Q: The target is TsaE, the tRNA threonylcarbamoyladenosine biosynthesis protein, from an unclassified Elusimicrobiota. Its sequence is MKTFISKSAENTIKIGLAIAKNIKNRDIICLIGPLGAGKTVLAQSICKGLKVKDFVNSPSYKIVNQYNGKYPVYHIDLYRLNSVKEIDELGLDDYIYDEGITIIEWADKLEKKNLPKKRIEIKIEIKSENERYIKWQRY
The starting binder is GETFEDFFKKYGPEAFDQLQTASVYLQLKEEDEPLDELTKKVLEVLKEINEAYFGKNDKEKALKIFKEKLGDSELMEEVIKILKENELIN

Folding the sequences together gives this model.
Amino acid sequence: MKTFISKSAENTIKIGLAIAKNIKNRDIICLIGPLGAGKTVLAQSICKGLKVKDFVNSPSYKIVNQYNGKYPVYHIDLYRLNSVKEIDELGLDDYIYDEGITIIEWADKLEKKNLPKKRIEIKIEIKSENERYIKWQRY
Amino acid sequence: GETFEDFFKKYGPEAFDQLQTASVYLQLKEEDEPLDELTKKVLEVLKEINEAYFGKNDKEKALKIFKEKLGDSELMEEVIKILKENELIN
């Protein structure tokens, strides 16, 4: 497990750009952290590093956005889903086992059986108003 | 030499952000493949700088390590090469 310290949104963006250079086709990136931790900022910077030119925003109410960069990118936000049934109806397998990169915000809402075995987990911890610990682990 | 002062002049306060960016890239790259000796030495110095600057909020110590261990060395040239080759710096 690797831990990186961010002191600003700009730090988080640069960390995300460096992360993107180590992401491979079919990687699944699970973003975990409380509201306001910077998950969307990190997702935006990862997408930028993957050459996505679209405006990257939290999917929130749409649940899933799709972009095209170096690979297809599926950006999923589970924040608004409250049940296993809603998650099952989303059809995550279509994104997880296909060509491209999958980025899942609020991935800790997934039951363990639905959590991809091969994944990158990025946990963002709020340490103070401007300080975040960004914890990386590849499974 | 020139590369340290030019780098710090160009990026100012963001110089340490760029050093951290190189460190993040190398730490994650190391998970996939071994780093060569020069790059390992670079990463060791970057971790020291980052611990001082980001970990302990000790800008003076971070700057001292930066000047003494990167400032006029082939290590600083390697940091810049890594950042440019991977499009992590403008």
Nobody has measured binding here: the structures and the outcomes alike come from a structure prediction model. Evaluate L88F, in the loop at the binder's C-terminal end: better binder, worse binder, or equivalent?

A: Better binder, predicted by a large margin, so F88 joins the running best. L88 touches the target's L17 and K21. F88 keeps both and also reaches the target's A18. The likely reason is size: the larger aromatic ring covers more of this mostly greasy spot.

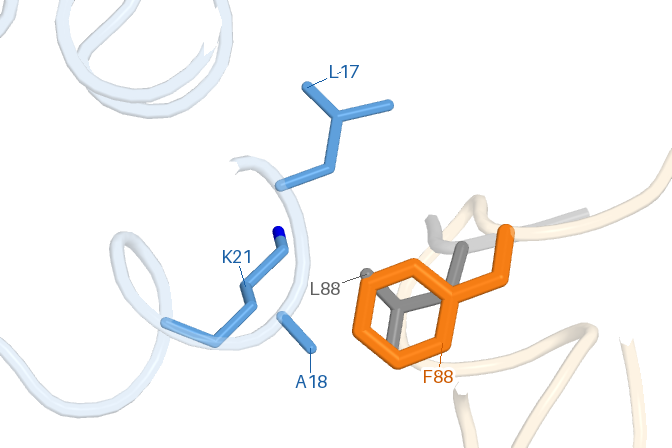
Close-up of L88F, with the old side chain in gray, the new one in orange and the target's L17, A18 and K21 in blue. Here and below, any dashes link polar atoms that lie close in one sampled model; the description keeps to bonds found in a majority of the models.

Q: Suppose someone swapped in K29L and E31I together, both in the binder's helix 2. Would that be an upgrade for binding?

A: No, a predicted downgrade, and the running best is unchanged. K29 makes a backbone hydrogen bond to the target's N22, and L29 has no lasting contact. E31 lies against the target's K2 and hydrogen-bonds to its W136; I31 still touches both but loses the hydrogen bond, as an isoleucine side chain cannot form one. L28 and D32 pick up hydrogen bonds to N22, while E87 loses its salt bridge with K21. The pair is tested together, so the blame can't be divided.

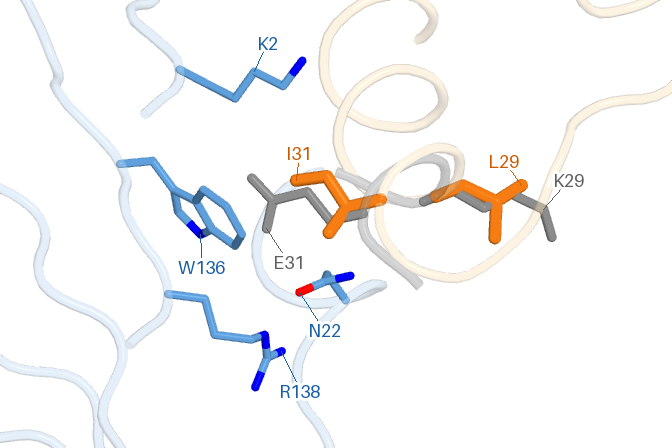
Close-up of K29L and E31I, with the target's K2, N22, W136 and R138.

Q: Is T21R, in helix 2, an upgrade over the running best for binding?

A: No, it's a predicted downgrade, and T21 stays. T21 only grazes the target's K14 and A18. R21 settles against K14, which probably costs something because both side chains are positively charged. Nearby, V24 loses the target's I15, while Y25 gains N22 and E14 is no longer crowded by the target's like-charged E10.

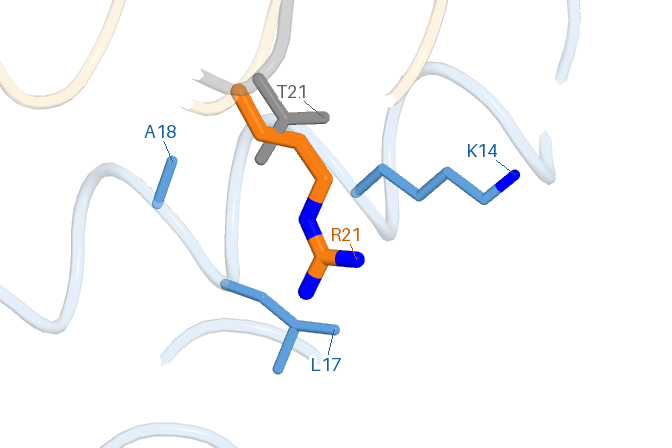
Close-up of T21R, with the target's K14, L17 and A18.

Q: Evaluate Q20W, L28E and F54L as one mutant, the first two in helix 2 and the third in helix 3: better binder, worse binder, or equivalent?

A: Worse binder, by a large predicted margin, and none of the three is kept. In the running best, Q20 hydrogen-bonds to the target's N11 and to the backbone of I5. L28 nestles among F4, I19, N22 and W136, and F54 covers I5 and K7 while its backbone hydrogen-bonds to K7. The model finds no reliable placement for this mutant, so its new contacts are unknown. Putting a charged glutamate into L28's largely hydrophobic pocket is a plausible problem, but the trial doesn't isolate it.

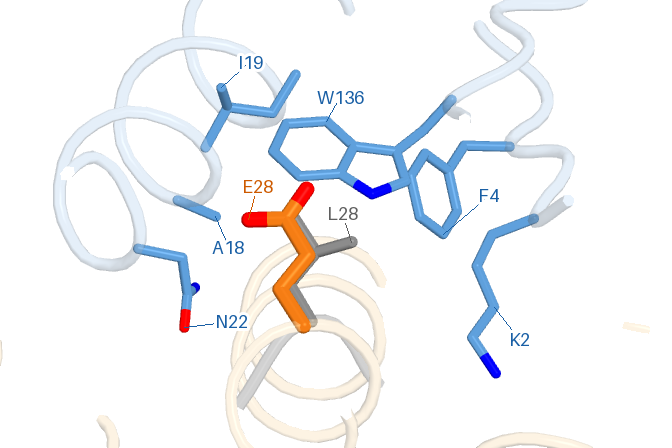
Close-up of L28E, the mutant laid onto the earlier design's pose, with the target's K2, F4, A18, I19, N22 and W136.

Q: Suppose someone swapped in T21D, Y25H and F54L. Would that be an upgrade for binding?

A: No, a downgrade, and a large one by prediction; the running best stands. T21 makes only light contact with the target's K14 and A18. Y25 lies over K21 and hydrogen-bonds to N22 through its backbone, and F54 sits on I5 and K7. Again the mutant has no trustworthy pose, so the contacts can't say which replacement does the damage. Histidine and leucine are both smaller than the aromatic residues they replace, which may leave gaps.

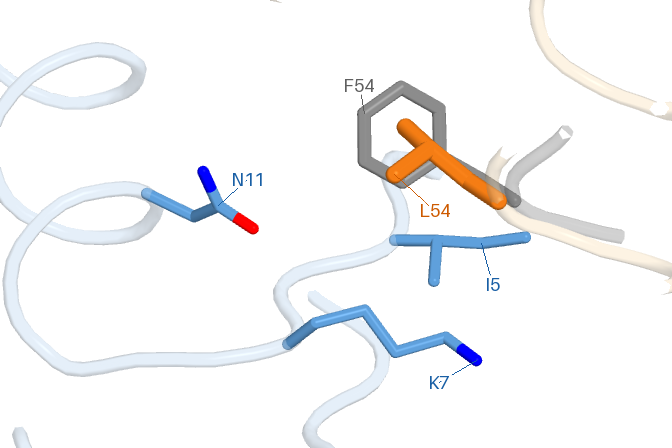
Close-up of F54L, with the target's I5, K7 and N11.

Q: Is the pair D6E, in helix 1, and N50S, in helix 3, an upgrade over the running best for binding?

A: Yes, it's a predicted upgrade, and both replacements are carried forward. Yet neither position has a lasting contact with the target, before or after. The contacts therefore don't explain the gain, and nothing shows which replacement matters.

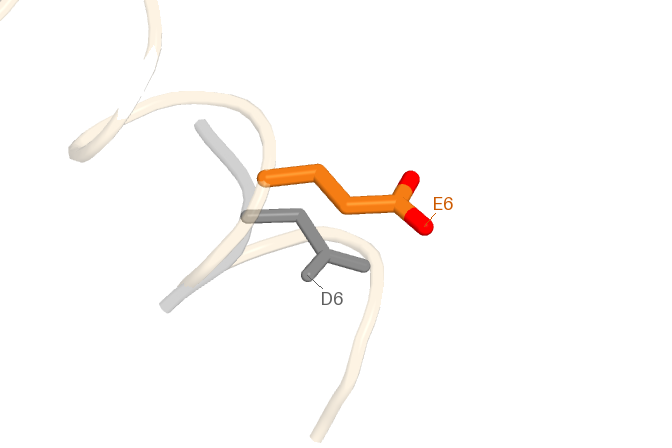
Close-up of D6E, with no target residue near enough to be drawn.

Q: Evaluate D17W, in helix 2: better binder, worse binder, or equivalent?

A: Worse binder, with a large predicted loss, so D17 remains. D17 rests against the target's K14, where opposite charges suit each other. With W17 the model can't place the binder confidently, so there are no new contacts to read. Tryptophan's bulk is the likeliest culprit.

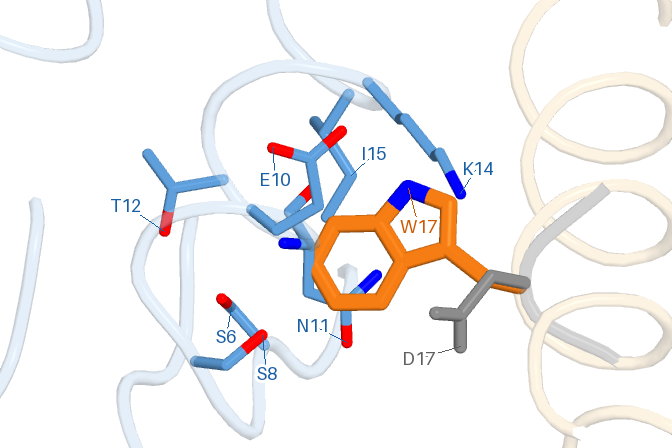
Close-up of D17W, the mutant laid onto the earlier design's pose, with the target's S6, S8, E10, N11, T12, K14 and I15.

Q: Suppose someone swapped in Q18K and Q20W, both in helix 2. Would that be an upgrade for binding?

A: No, a downgrade, again predicted to be large, and the running best is unchanged. Q18 just brushes the target's K14, and K18 puts a second positive charge beside it. Q20 gives up its hydrogen bonds to N11 and the I5 backbone; W20 instead lies over N11, K14 and I15. Elsewhere E31 loses its hydrogen bond to W136, D32 its salt bridge with K24, and F54 its contact with I5. Y25, Q27 and L28 each gain a contact, which evidently doesn't compensate. Lost hydrogen bonding and added like charge both fit the result.

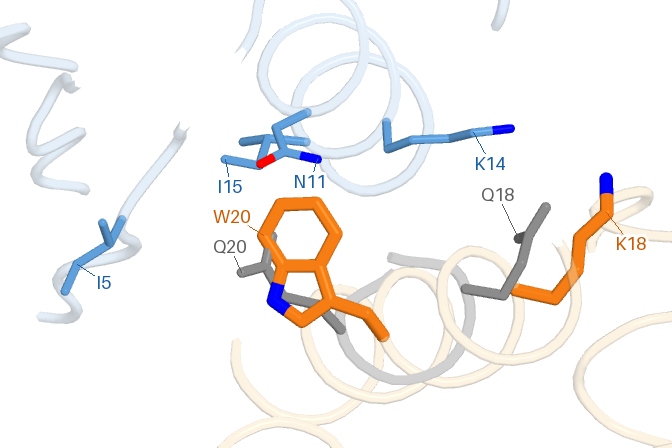
Close-up of Q18K and Q20W, with the target's I5, N11, K14 and I15.

Q: Is the mutant with D17Y and K29T in helix 2, plus F88Y in the C-terminal loop, an upgrade over the running best for binding?

A: No, it's a predicted downgrade, and none of the three is kept. Y17 actually touches more of the target than D17 does, adding K7 and N11 to K14. T29 still hydrogen-bonds to N22, and Y88 keeps F88's contacts with L17, A18 and K21. The visible losses are elsewhere: V24 leaves I15, and E87 drops its salt bridge with K21. Tyrosine's added hydroxyl may suit the greasy spot under residue 88 less well, but the three changes can't be separated.

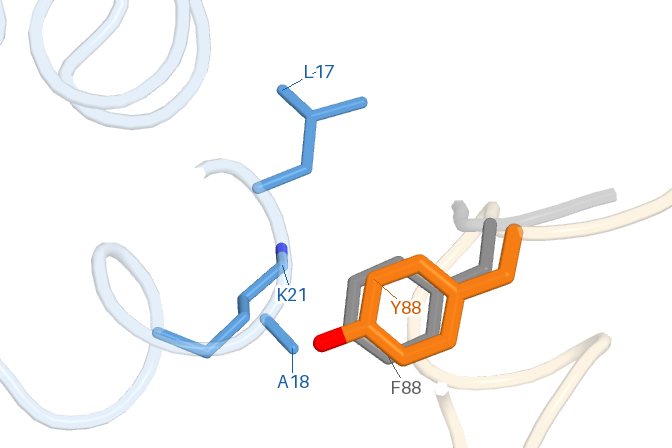
Close-up of F88Y, with the target's L17, A18 and K21.

Q: Evaluate Y25W, in helix 2, with N57Q, in a loop: better binder, worse binder, or equivalent?

A: Worse binder, the model predicts, so Y25 and N57 stay. W25 still covers the target's K21 but loses the backbone hydrogen bond to N22. N57 hydrogen-bonds to K7, whereas the longer Q57 merely lies against it. Two lost hydrogen bonds are a reasonable explanation, with the share of each unknown.

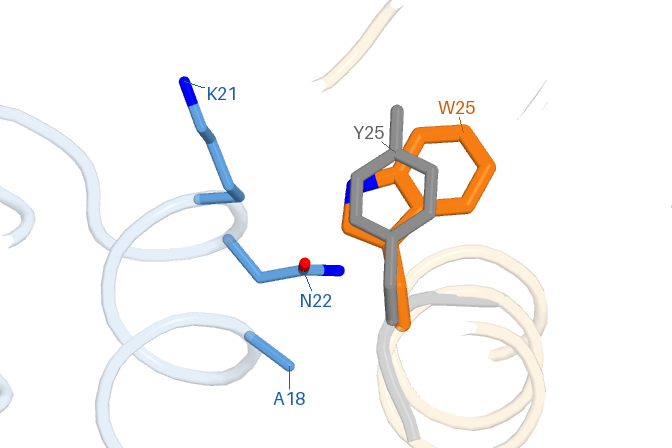
Close-up of Y25W, with the target's A18, K21 and N22.

Q: Suppose someone swapped in V24M and E31T, both in helix 2. Would that be an upgrade for binding?

A: No, a predicted downgrade, and the running best holds. V24 touches the target's F4, I15 and A18; M24 loses A18. E31 gives up both K2 and its hydrogen bond to W136, leaving T31 only in contact with W136. D17, L28 and D32 gain hydrogen bonds, while Q20 loses one to N11 and E87 loses its salt bridge with K21. Threonine is shorter than glutamate and uncharged, which fits the loss of K2.

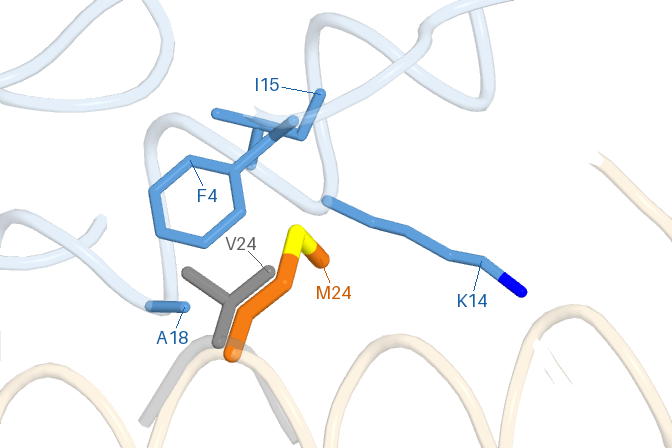
Close-up of V24M, with the target's F4, K14, I15 and A18.

Q: Is E87D, in the C-terminal loop, an upgrade over the running best for binding?

A: No, it's a sideways move by prediction, and E87 is retained. E87 forms salt bridges with the target's K21 and K51; D87 keeps only the one to K51. Aspartate has the same charge but a shorter reach. As this is the only change, the K21 bridge seems to add little here.

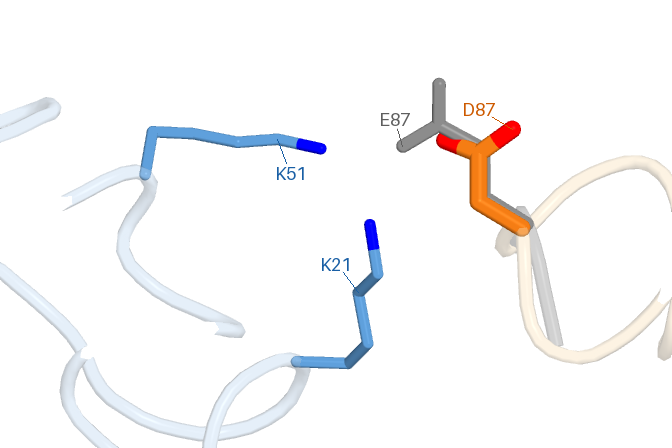
Close-up of E87D, with the target's K21 and K51.

Q: Evaluate E14I with K29G, both in helix 2: better binder, worse binder, or equivalent?

A: Equivalent, as predicted, and neither replacement is adopted. E14 has a salt bridge with the target's K14, while I14 only skims E10 and K14. G29 loses the backbone hydrogen bond to N22, but L28's backbone now makes one. E31 trades its hydrogen bond to W136 for a salt bridge with K2, and E87 loses K21. Gains and losses may simply offset each other.

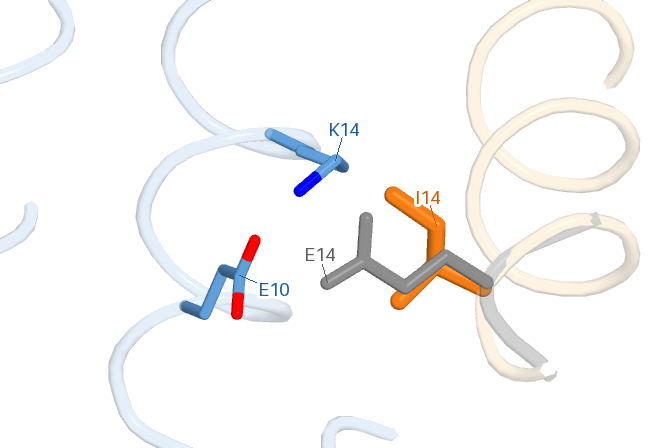
Close-up of E14I, with the target's E10 and K14.

Q: Suppose someone swapped in L28S, in helix 2, and F54E, in helix 3. Would that be an upgrade for binding?

A: No, a downgrade, predicted to be large, and both original residues stay. L28 fills the space among the target's F4, I19, N22 and W136, and F54 covers I5 and K7. The model offers no dependable pose for the mutant, so the new contacts stay unknown. Small, polar serine and charged glutamate are both poor substitutes for large hydrophobic side chains, though the trial doesn't separate them.

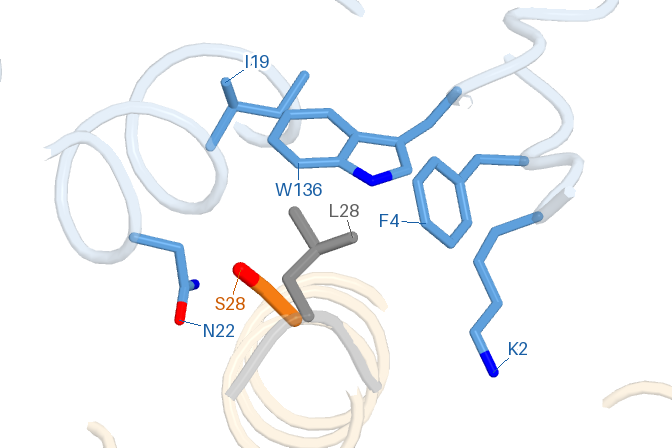
Close-up of L28S, the mutant laid onto the earlier design's pose, with the target's K2, F4, I19, N22 and W136.

Q: Is the mutant with D17L and T21Q in helix 2, plus I49A in helix 3, an upgrade over the running best for binding?

A: Yes, it's a predicted upgrade, and all three replacements are carried forward. D17 touches only the target's K14, while L17 reaches E10, N11 and K14. Q21 turns T21's light touch into firm contact with K14 and A18, plus a hydrogen bond to K14's backbone. Position 49 has no lasting contact either way. V24, F54 and F88 each lose a contact; E14, Y25 and L28 each gain one. The broader contact at 17 and 21 plausibly helps, but the three are never tested apart.

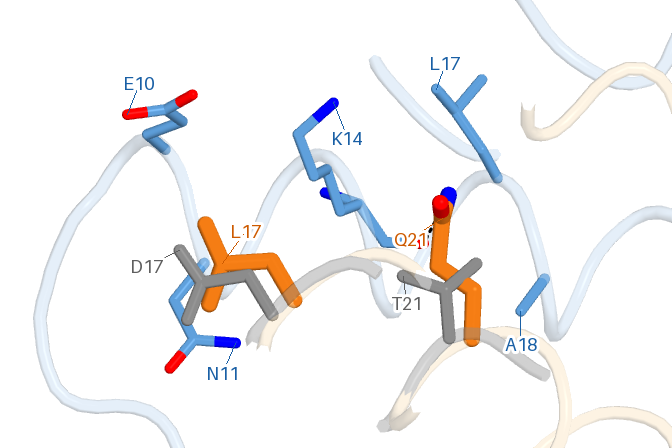
Close-up of D17L and T21Q, with the target's E10, N11, K14, L17 and A18.

Q: Evaluate F54I, in helix 3, with N86Q, in helix 5: better binder, worse binder, or equivalent?

A: Worse binder, according to the prediction, so F54 and N86 stay. The contacts barely account for it. I54 keeps I5 and the backbone hydrogen bond to the target's K7, and even touches K7's side chain. Q86 still lies on K21 and adds a backbone hydrogen bond to it. The one listed loss is N57's hydrogen bond to K7. Losing the aromatic ring at 54 may matter, but that is a guess.

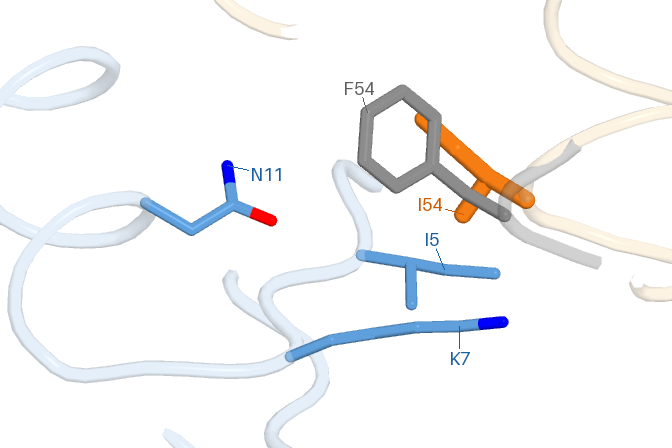
Close-up of F54I, with the target's I5, K7 and N11.

Q: Suppose someone swapped in E14D and E31L, both in helix 2. Would that be an upgrade for binding?

A: No, a downgrade, and a large predicted one; the running best is unchanged. E14 has a salt bridge with the target's K14, despite sitting near like-charged E10, and D14 has no lasting contact. E31 touches K2 and hydrogen-bonds to W136, while L31 just grazes the target's L17. The whole binder is placed differently, so this isn't a simple side-chain comparison. Leucine can't replace glutamate's charge or hydrogen bond, which may contribute.

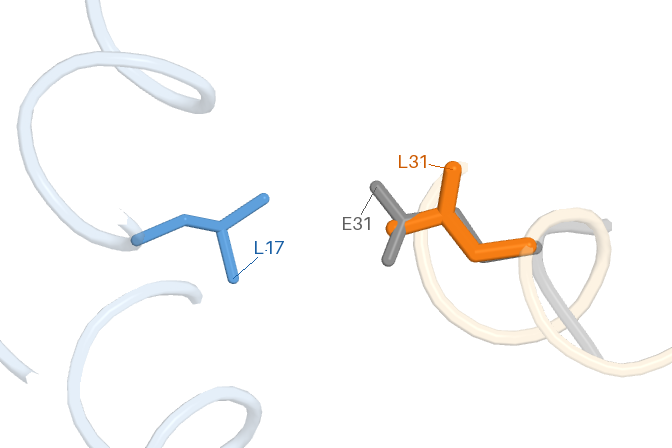
Close-up of E31L, the old binder laid onto the new pose, with the target's L17.

Q: Is the mutant with V24F and Y25Q in helix 2, plus N86E in helix 5, an upgrade over the running best for binding?

A: No, it's a downgrade, by a large predicted margin, and none of the three is kept. V24 fits against the target's F4 and A18, Y25 covers K21 and N22, and N86 touches K21. The model can't settle on a pose for the mutant, so what replaces those contacts is unknown. Phenylalanine may be too big where valine fits, and glutamine lacks tyrosine's ring, but neither effect is isolated.

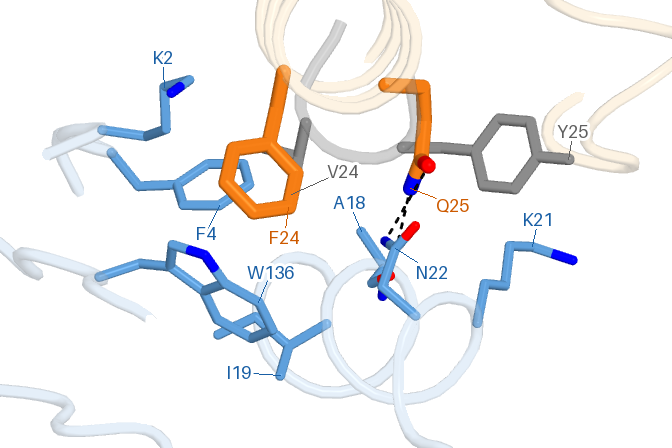
Close-up of V24F and Y25Q, with the target's K2, F4, A18, I19, K21, N22 and W136.

Q: Which design finishes as the best overall?

A: The one carrying L88F, D6E, N50S, D17L, T21Q and I49A. It is predicted to bind far better than the starting design, and its modelled interface is confident. Its sequence is GETFEEFFKKYGPEAFLQLQQASVYLQLKEEDEPLDELTKKVLEVLKEASEAYFGKNDKEKALKIFKEKLGDSELMEEVIKILKENEFIN

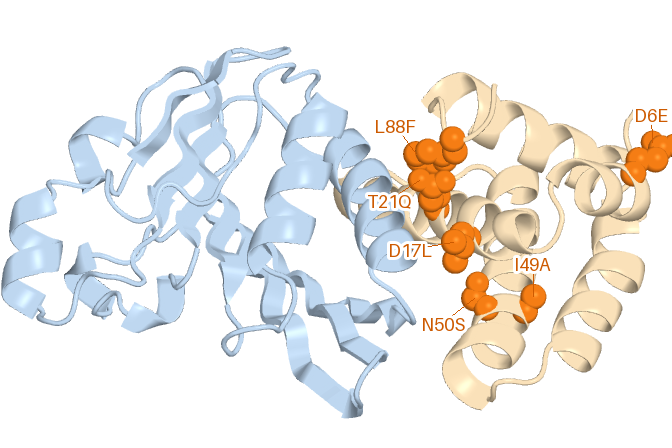
The whole final complex, with the target in pale blue, the binder in pale orange and the side chains that differ from the start as orange spheres.

Q: So what does this target want from a binder?

A: The predictions favor a helix 2 that carries most of the interface, supported by F54 and the C-terminal loop. At 28, they favor a large hydrophobic side chain among the target's F4, I19 and W136; mutants with glutamate or serine there fare far worse, always alongside other changes. At 88, phenylalanine is the clearest gain, since it is tested alone. Valine at 24, tyrosine at 25 and phenylalanine at 54 are also favored, because every mutant that replaces one of them does worse, though never as a single change.

Polar positions need their own chemistry. Q20 is best kept for its hydrogen bonds, as both mutants with tryptophan there do far worse. E31 is worth keeping for its contact with K2 and W136, though its replacements are always tested in company. Leucine at 17 and glutamine at 21 belong to a winning trio, so their separate value is open.

The target's surface is rich in lysines, so acidic side chains fit around it. At 87 either acid serves about equally well. E14's salt bridge looks less essential, since a mutant without it holds level. What to avoid is clearest from the single changes: arginine at 21, beside the target's K14, and bulky tryptophan at 17. Finally, D6E and N50S improve the prediction without touching the target, so contacts alone don't tell the whole story.